Recognition of a Strand and Loop Surface on RumA by a Minibinder

A surface that mixes exposed backbone, nonpolar side chains and charges poses a difficult chemical problem: a partner must cover the nonpolar parts while compensating every polar group it strips of water. Such was the site on 23S rRNA (uracil-5-)-methyltransferase RumA from Thermodesulfobacteriota, approached here with a 65-residue minibinder. All structures and effects on binding described below were predicted by computation, and none was measured.

Target sequence, possibly a single domain: MHVGEKSCSLSWSGGCFSQVNPGQNEQLIRLVCDLAGALSRDLSGKTVLDLYCGMGNFSIPLGLCGGTVTGIEGNRESIRWAEKNAQQTGILARFLVADVRAALKQLVNQGEKVDCILLDPPRSGVGKDIILLSRLEPEKIIYVSCDPATLARDLNLLRPHGYVVTQVVPVDMFPQTSHVESVVLLERG

Starting binder: MLRIRLDAKKNPHKGAIVAVELFALMKKSKEIKMKMEDPDGNPEEVRKEIEEANKKFEDIIKLAQ

Backbone model:
């Protein structure tokens, strides 16, 4: 896989079902990095929070673009693989095994701020706790979704807190199925 | 890759609507493609579905403006 002028190799557990096409995943990664601002300038000096980071599919490329990444994921095995993958790249990243909603509350209570938030939640989305993202005052929120109903709910919850949708990009991650992903960029409005 | 840009100053409340409608259109487009590849498919039904999808796409673009 390639991100800007850098490349990486990712490893993941074989226990999860996946019809991952390397071409589609690479396109999704490039899109996420582009929306984060990496193509116009690298992410040097930018902090990135990757919620539901899995095995580092986005964390690692964002780190290769110069971002300082914190990845949060509830699945311990996924984090073990994310750490292993990150060691092979030398990026500035930390990965935390935590419930994402609880981790968000803790970051807010600590007064943490970040420049960019990426989230790739399960079909249930985030719900009311998505409002906590606004307390971290990111310039950009990148929401990767597989479910239009929870996406719409979560986007509408963020709008009164100053985050509006500025780009929508549908992505066909599984060409042989009817499943679609959408990538949404929110910015302060 | 299709990118729909929204003018946040004009239409800050339409982003979720556009996202949902585009999501549904992409899912429908994939279903149409599968029907086109089905040897038992009905070409006239597929043509009608393509016409409906194209009109829906035009409506989504208008929403985004």

Initially, the binder's short strand paired with the target strand bearing Thr166 and Val168. Its first helix ran past the target's Ala152, Pro148 and Pro170 to the loop spanning Asp172 to Val180. Each design was made from, and compared with, the best so far, termed the incumbent.

Design 1 carried R5E/L6M/V20M. Binder Arg5 had rested on target Gln167, Leu6 had packed against and shared backbone hydrogen bonding with target Thr166, and Val20 had met target Pro148 and Ala152. The design ranked about level with the incumbent, which was retained. No reliable binding arrangement emerged, so the tie was weak evidence that these substitutions were tolerated.

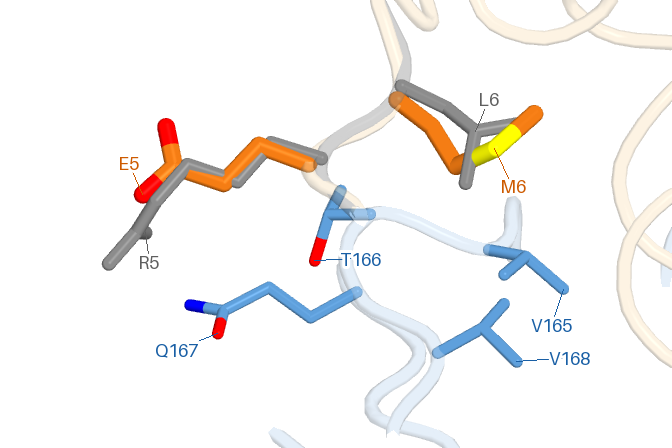
L6M and R5E near target Val165 to Val168, with old side chains in gray, new ones in orange and target residues in blue. In every panel, a dashed line is a polar contact in that particular model; the description keeps to bonds found in a majority of the models.

Design 2 made the lone substitution R5T, shortening the binder side chain that lay against target Gln167. The ranking was essentially unchanged, and the incumbent stayed. Thr5 only grazed target Thr166 and Gln167, while binder Phe23 gained contact with target Ser145. The arginine's packing apparently contributed little in this setting.

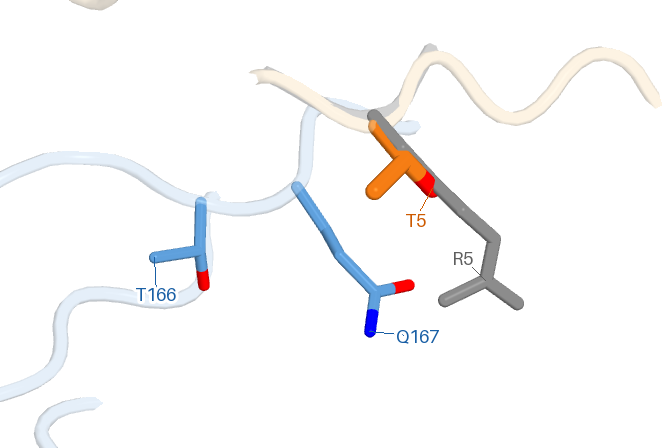
R5T beside target Thr166 and Gln167.

Design 3 introduced I4D where the binder's backbone hydrogen-bonded to that of target Val168. It underperformed in silico and was dropped. Its placement on the target was uncertain. Although backbone bonding does not directly involve the side chain, isoleucine favors an extended strand and aspartate does not, so the pairing may have been destabilized.

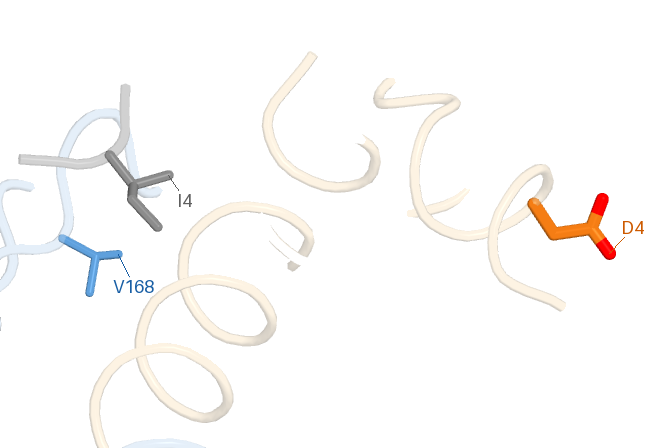
I4D near target Val168, with the variant overlaid on the earlier pose.

Design 4 exchanged one ring for another through F23H. Binder Phe23 had packed against target Cys146, Asp147, Pro148, Val180 and Ser182. This design ranked far higher and became the incumbent. His23 kept only the Pro148 and Val180 contacts, while binder Leu6 gained target Gln167 and binder Lys30 gained target Pro175. A smaller, polar ring plausibly suited a recess lined partly by polar groups, which phenylalanine would cover without satisfying.

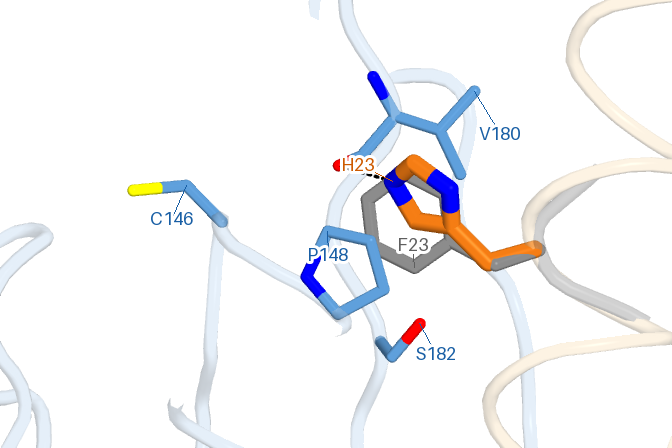
F23H among target Cys146, Pro148, Val180 and Ser182, with the old binder overlaid on the new pose.

Design 5 combined L22G/H23Q. Binder Leu22 had covered target Val168 and Pro170, and His23 had adjoined target Pro148 and Val180. The pair ranked lower and was discarded. Gln23 preserved that packing and hydrogen-bonded to the Val180 backbone, but Gly22 scarcely reached Pro170. Binder Met1 and Lys30 also lost target Val171 and Pro175, respectively. Glycine, which removes nonpolar surface and weakens helices, was a plausible culprit, though its effect was not isolated.

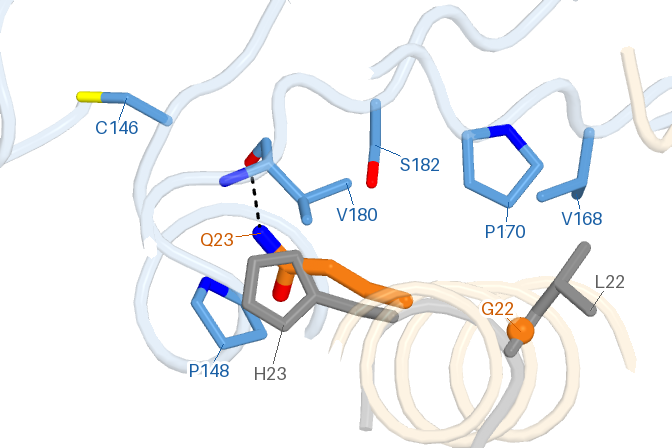
H23Q and L22G with target Cys146, Pro148, Val168, Pro170, Val180 and Ser182.

Design 6 trimmed a helical binder residue with I17V; Ile17 had made no persistent contact with the target. The result was a near tie, leaving the incumbent in place. Val17 likewise stayed clear of the interface, consistent with little effect from removing a carbon there.

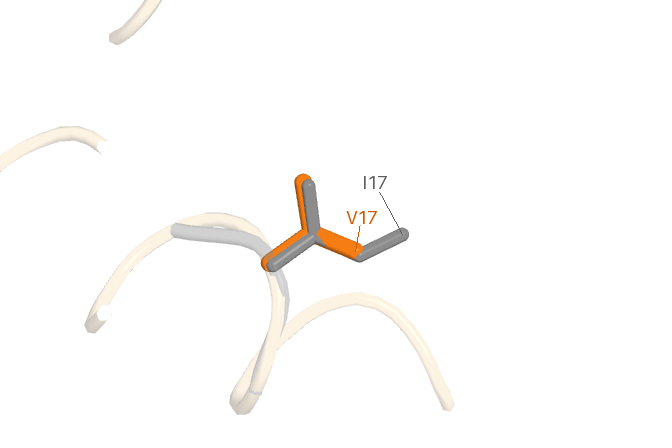
I17V, with no target residue near enough to be drawn.

Design 7 contained G15K/E37M. Binder Gly15 had brushed target Leu155, Val165 and Val168, whereas Glu37 had no lasting target contact. The design ranked far lower and was rejected. No dependable pose was found. A long, charged lysine may have been unable to fit where glycine approached a nonpolar surface, although a contribution from Met37 could not be excluded.

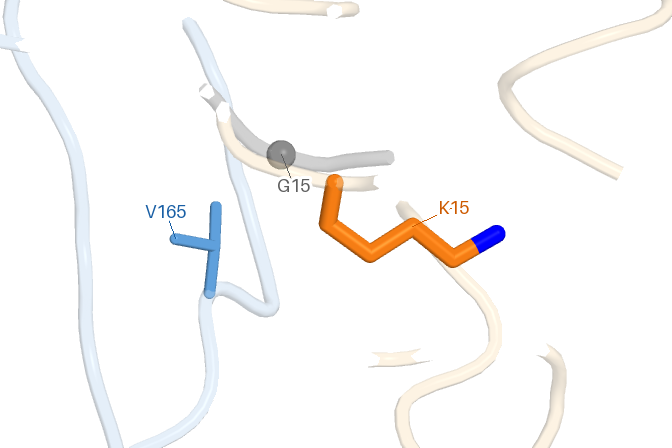
G15K beside target Val165.

Design 8 enlarged two binder loop residues with A8L/Q65F. Ala8 had touched target Val164, and the terminal Gln65 had no regular partner on the target. It underperformed the incumbent in silico and was set aside. The binder shifted: Leu8 packed on target Val165 and Thr166 and bonded to the latter's backbone, binder Pro12 reached Val164, and Phe65 remained unengaged. Meanwhile, binder Met1 left target Val169, and binder Arg3 lost its salt bridge to target Asp34 and hydrogen bond to Gln167. Gains at one end of the strand seemingly failed to repay losses at the other.

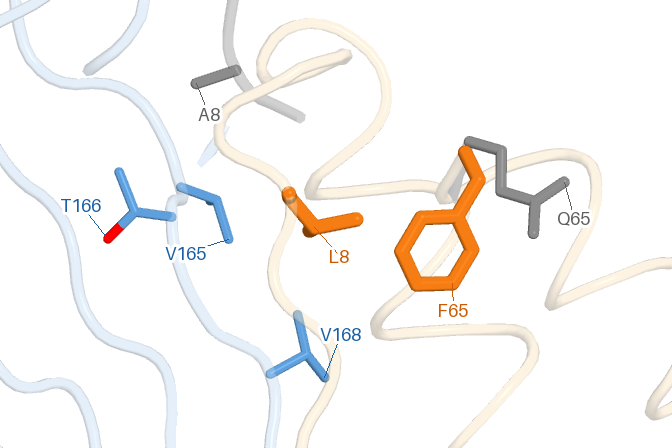
A8L and Q65F, with target Val165, Thr166 and Val168 drawn and the old binder overlaid on the new pose.

Design 9 brought together V18P/L22R/Q65P. Binder Val18 had lightly touched target Val168, Leu22 had packed on Val168 and Pro170, and Gln65 had lacked stable target contacts. It fell far below the incumbent in rank and was abandoned. The complex could not be modelled with confidence. Proline interrupts helical hydrogen bonding, and arginine would bring charge onto a nonpolar patch; either could have accounted for the decline.

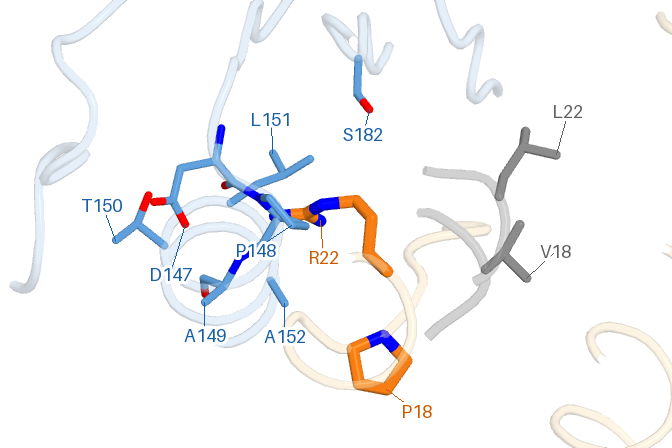
L22R and V18P, overlaid on the earlier pose, with target Asp147 to Ala152 and Ser182.

Design 10 comprised I4S/D7Y/S29I. Binder Ile4 had paired with the backbone of target Val168, Asp7 had made no consistent target contact, and Ser29 had rested on target Trp12. In silico it underperformed by a wide margin, and the incumbent remained. No credible pose resulted. As in design 3, a small polar replacement for Ile4 may have weakened the strand, but the accompanying substitutions prevented firm attribution.

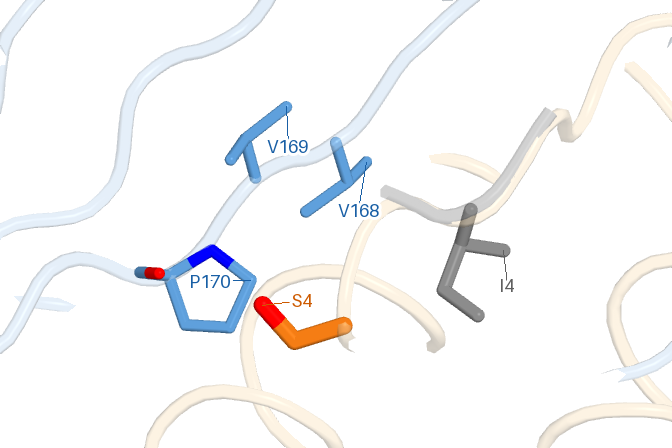
I4S, overlaid on the earlier pose, near target Val168, Val169 and Pro170.

Design 11 carried L2Q/L6I/K33P. Binder Leu2 had contacted target Pro170, Leu6 had bonded to the target Thr166 backbone while packing on Thr166 and Gln167, and Lys33 had no sustained target contact. The combination ranked lower and was not kept. Ile6 maintained the backbone bond and packed on target Val165, Thr166 and Val168, but Gln2 merely skimmed target Val168 to Pro170. Binder Arg3 lost its hydrogen bond to Gln167, and binder Lys27 left target Val180. Pro33, though not engaging the target, may have distorted the binding helix.

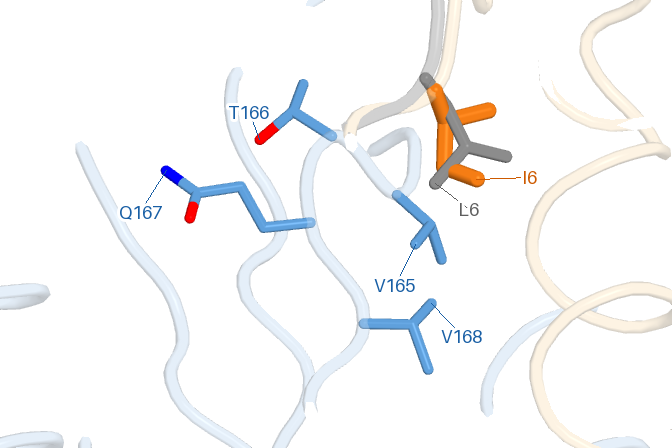
L6I alongside target Val165 to Val168.

Design 12 replaced two binder lysines through K27L/K30E. Lys27 had lain against target Ser178 and Val180. Lys30 had packed on target Asp172, Pro175 and Ser178, formed a salt bridge with Asp172, and hydrogen-bonded to the backbones of Phe174, Thr177 and His179. The design underperformed in silico and went no further. Leu27 reproduced the earlier packing, whereas Glu30 lost the polar network and placed a negative charge near Asp172. Charge reversal was the likelier cause, since a carboxylate repels aspartate and cannot donate hydrogen bonds to backbone carbonyls.

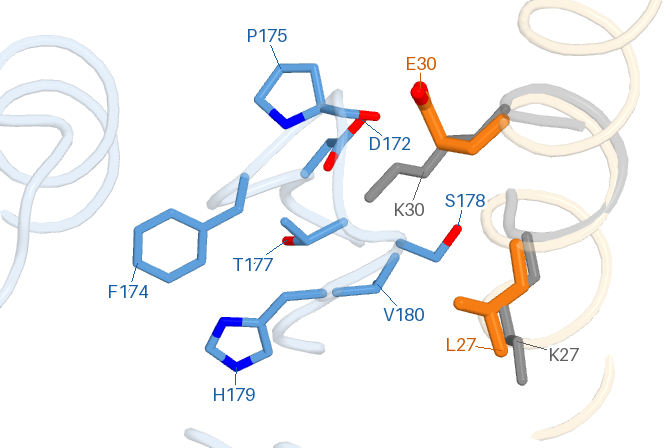
K30E and K27L with target Asp172, Phe174, Pro175 and Thr177 to Val180.

Design 13 introduced L2Y/R3Y/F57L. Binder Leu2 had touched target Pro170; Arg3 had engaged target Asp34, Gln167 and Val169; and Phe57, in the second helix, had met target Ser9 and Leu10. It ranked below the incumbent, which stood. In a shifted pose, Tyr2 reached target Ser11 and the Asp172 backbone, Tyr3 lay on Val169 and Val171, and Leu57 disengaged. Binder Arg5 took over the polar bonds to Asp34 and Gln167, but binder Ile4 moved onto Pro170 and lost its backbone bond to Val168. The strand appeared to have slipped into a less favorable register.

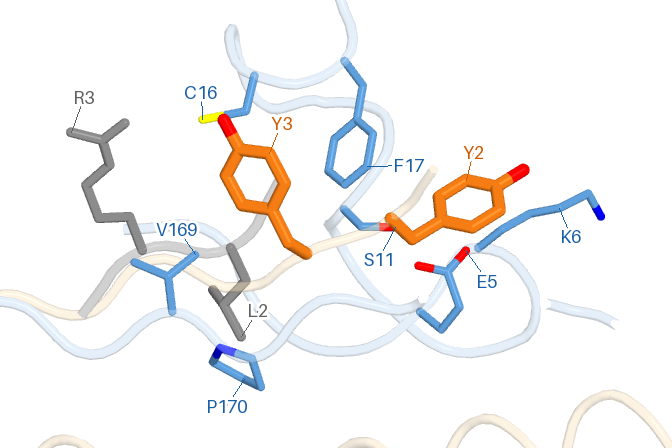
R3Y and L2Y with target Glu5, Lys6, Ser11, Cys16, Phe17, Val169 and Pro170, the old binder overlaid on the new pose.

Design 14 joined L6I/L22Y/M34F. Binder Leu6 had lain along target Thr166 and Gln167, Leu22 over target Val168 and Pro170, and Met34 against target Gln176 and Thr177. It outperformed the incumbent in silico and replaced it. Ile6 packed on target Val165 and Thr166 with the backbone bond intact, Tyr22 covered the same patch as leucine, and Phe34 touched Thr177; binder Met1 lost target Val169 and Val171. Isoleucine's strand preference or tyrosine's broad face could have helped. Neither was isolated, and L6I had also appeared in the lower-ranked design 11.

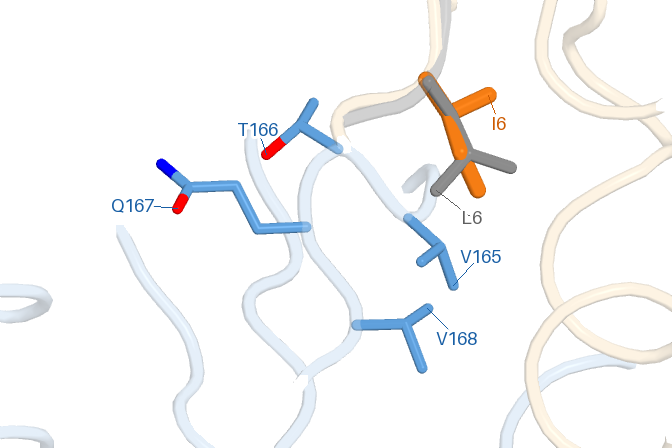
L6I next to target Val165 to Val168.

Design 15 tested A8L/P12F/Y22F. Binder Ala8 had packed on target Val164, Pro12 had grazed target Arg159 and Val164, and Tyr22 had covered target Val168 and Pro170. A far lower ranking followed, and the substitutions were discarded. No trustworthy pose was obtained. Added bulk and the loss of proline's rigidity may have disturbed the binder loop, in keeping with design 8, but the role of the tyrosine hydroxyl remained unresolved.

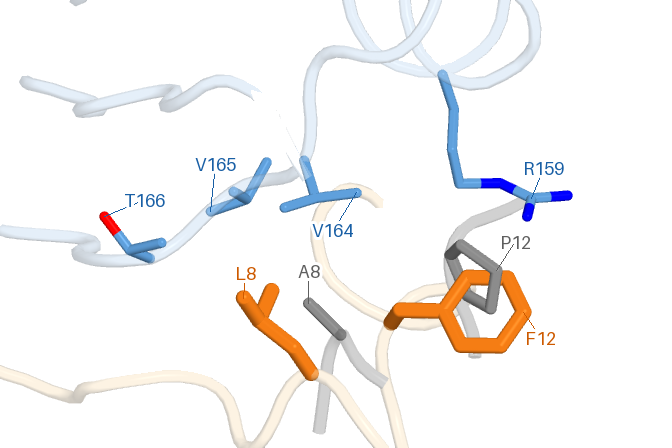
A8L and P12F near target Arg159, Val164, Val165 and Thr166.

Design 16 made the single substitution M26L, where binder Met26 had packed on target Pro170 and Val180. It ranked lower, so methionine was retained. Leu26 kept those contacts and added target Val171 and Asp172, while binder Arg3 gained packing on target Gln167. The broader contacts did not explain the decline; perhaps flexible, unbranched methionine fitted with less strain.

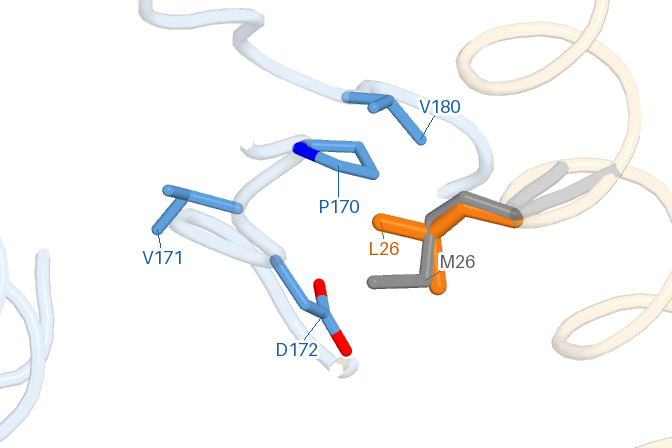
M26L among target Pro170, Val171, Asp172 and Val180.

Design 17 added two acidic groups through H13E/A24E. Binder His13 had packed against and hydrogen-bonded to target Arg159, while Ala24 had no steady partner on the target. The design ranked higher and became the incumbent. Glu13 still packed on Arg159, without the hydrogen bond, and Glu24 just reached target Pro148. Binder Arg3 gained packing on target Gln167, and binder Lys27 left target Ser178. Attraction between Glu13 and Arg159 was a possible explanation, but no salt bridge appeared and neither substitution was tested alone.

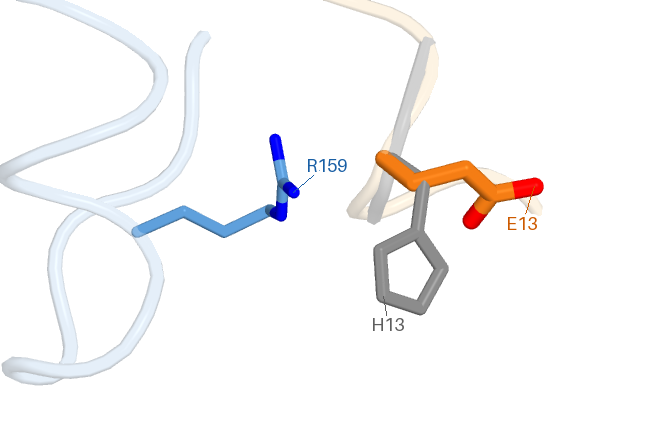
H13E beside target Arg159.

Design 17 was the best overall, ranking far higher than the starting binder with a confidently predicted interface. It carried L6I/H13E/L22Y/F23H/A24E/M34F, and in its model binder His23 also hydrogen-bonded to target Ser182.

Final binder: MLRIRIDAKKNPEKGAIVAVEYHELMKKSKEIKFKMEDPDGNPEEVRKEIEEANKKFEDIIKLAQ

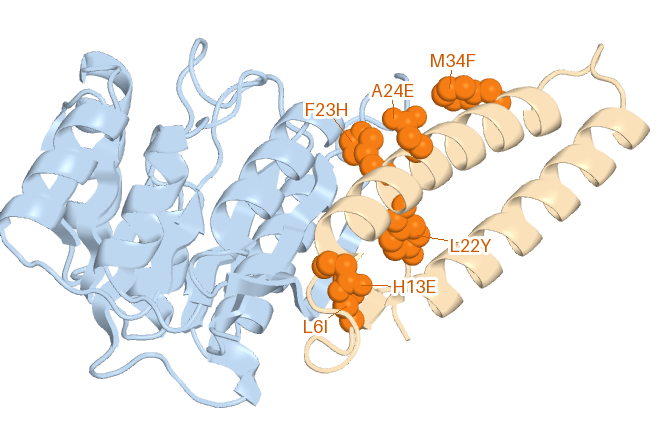
The final complex, with the target pale blue, the binder pale orange and side chains differing from the start shown as orange spheres.

Taken together, the predictions favored a binder strand held in register, with isoleucines at positions 4 and 6 pairing with target Val168 and Thr166, and binder Arg3 reaching target Asp34 and Gln167. Along the binder helix, they favored a large uncharged side chain at 22 over target Val168 and Pro170, methionine at 26 against target Pro170 and Val180, and lysine at 30 addressing target Asp172 and the adjacent backbone. The clearest individual gain came from histidine in place of phenylalanine at 23, beside target Pro148, Val180 and Ser182. Glutamate at binder position 13, near target Arg159, had more tentative support.

The predictions disfavored small polar residues at binder position 4, bulk at 8 or 15, prolines within the binding helix and negative charge at 30, although most of these were examined only in combination. Side chains matched to the local shape and polarity counted for more in the modelled binding than additional contacts alone.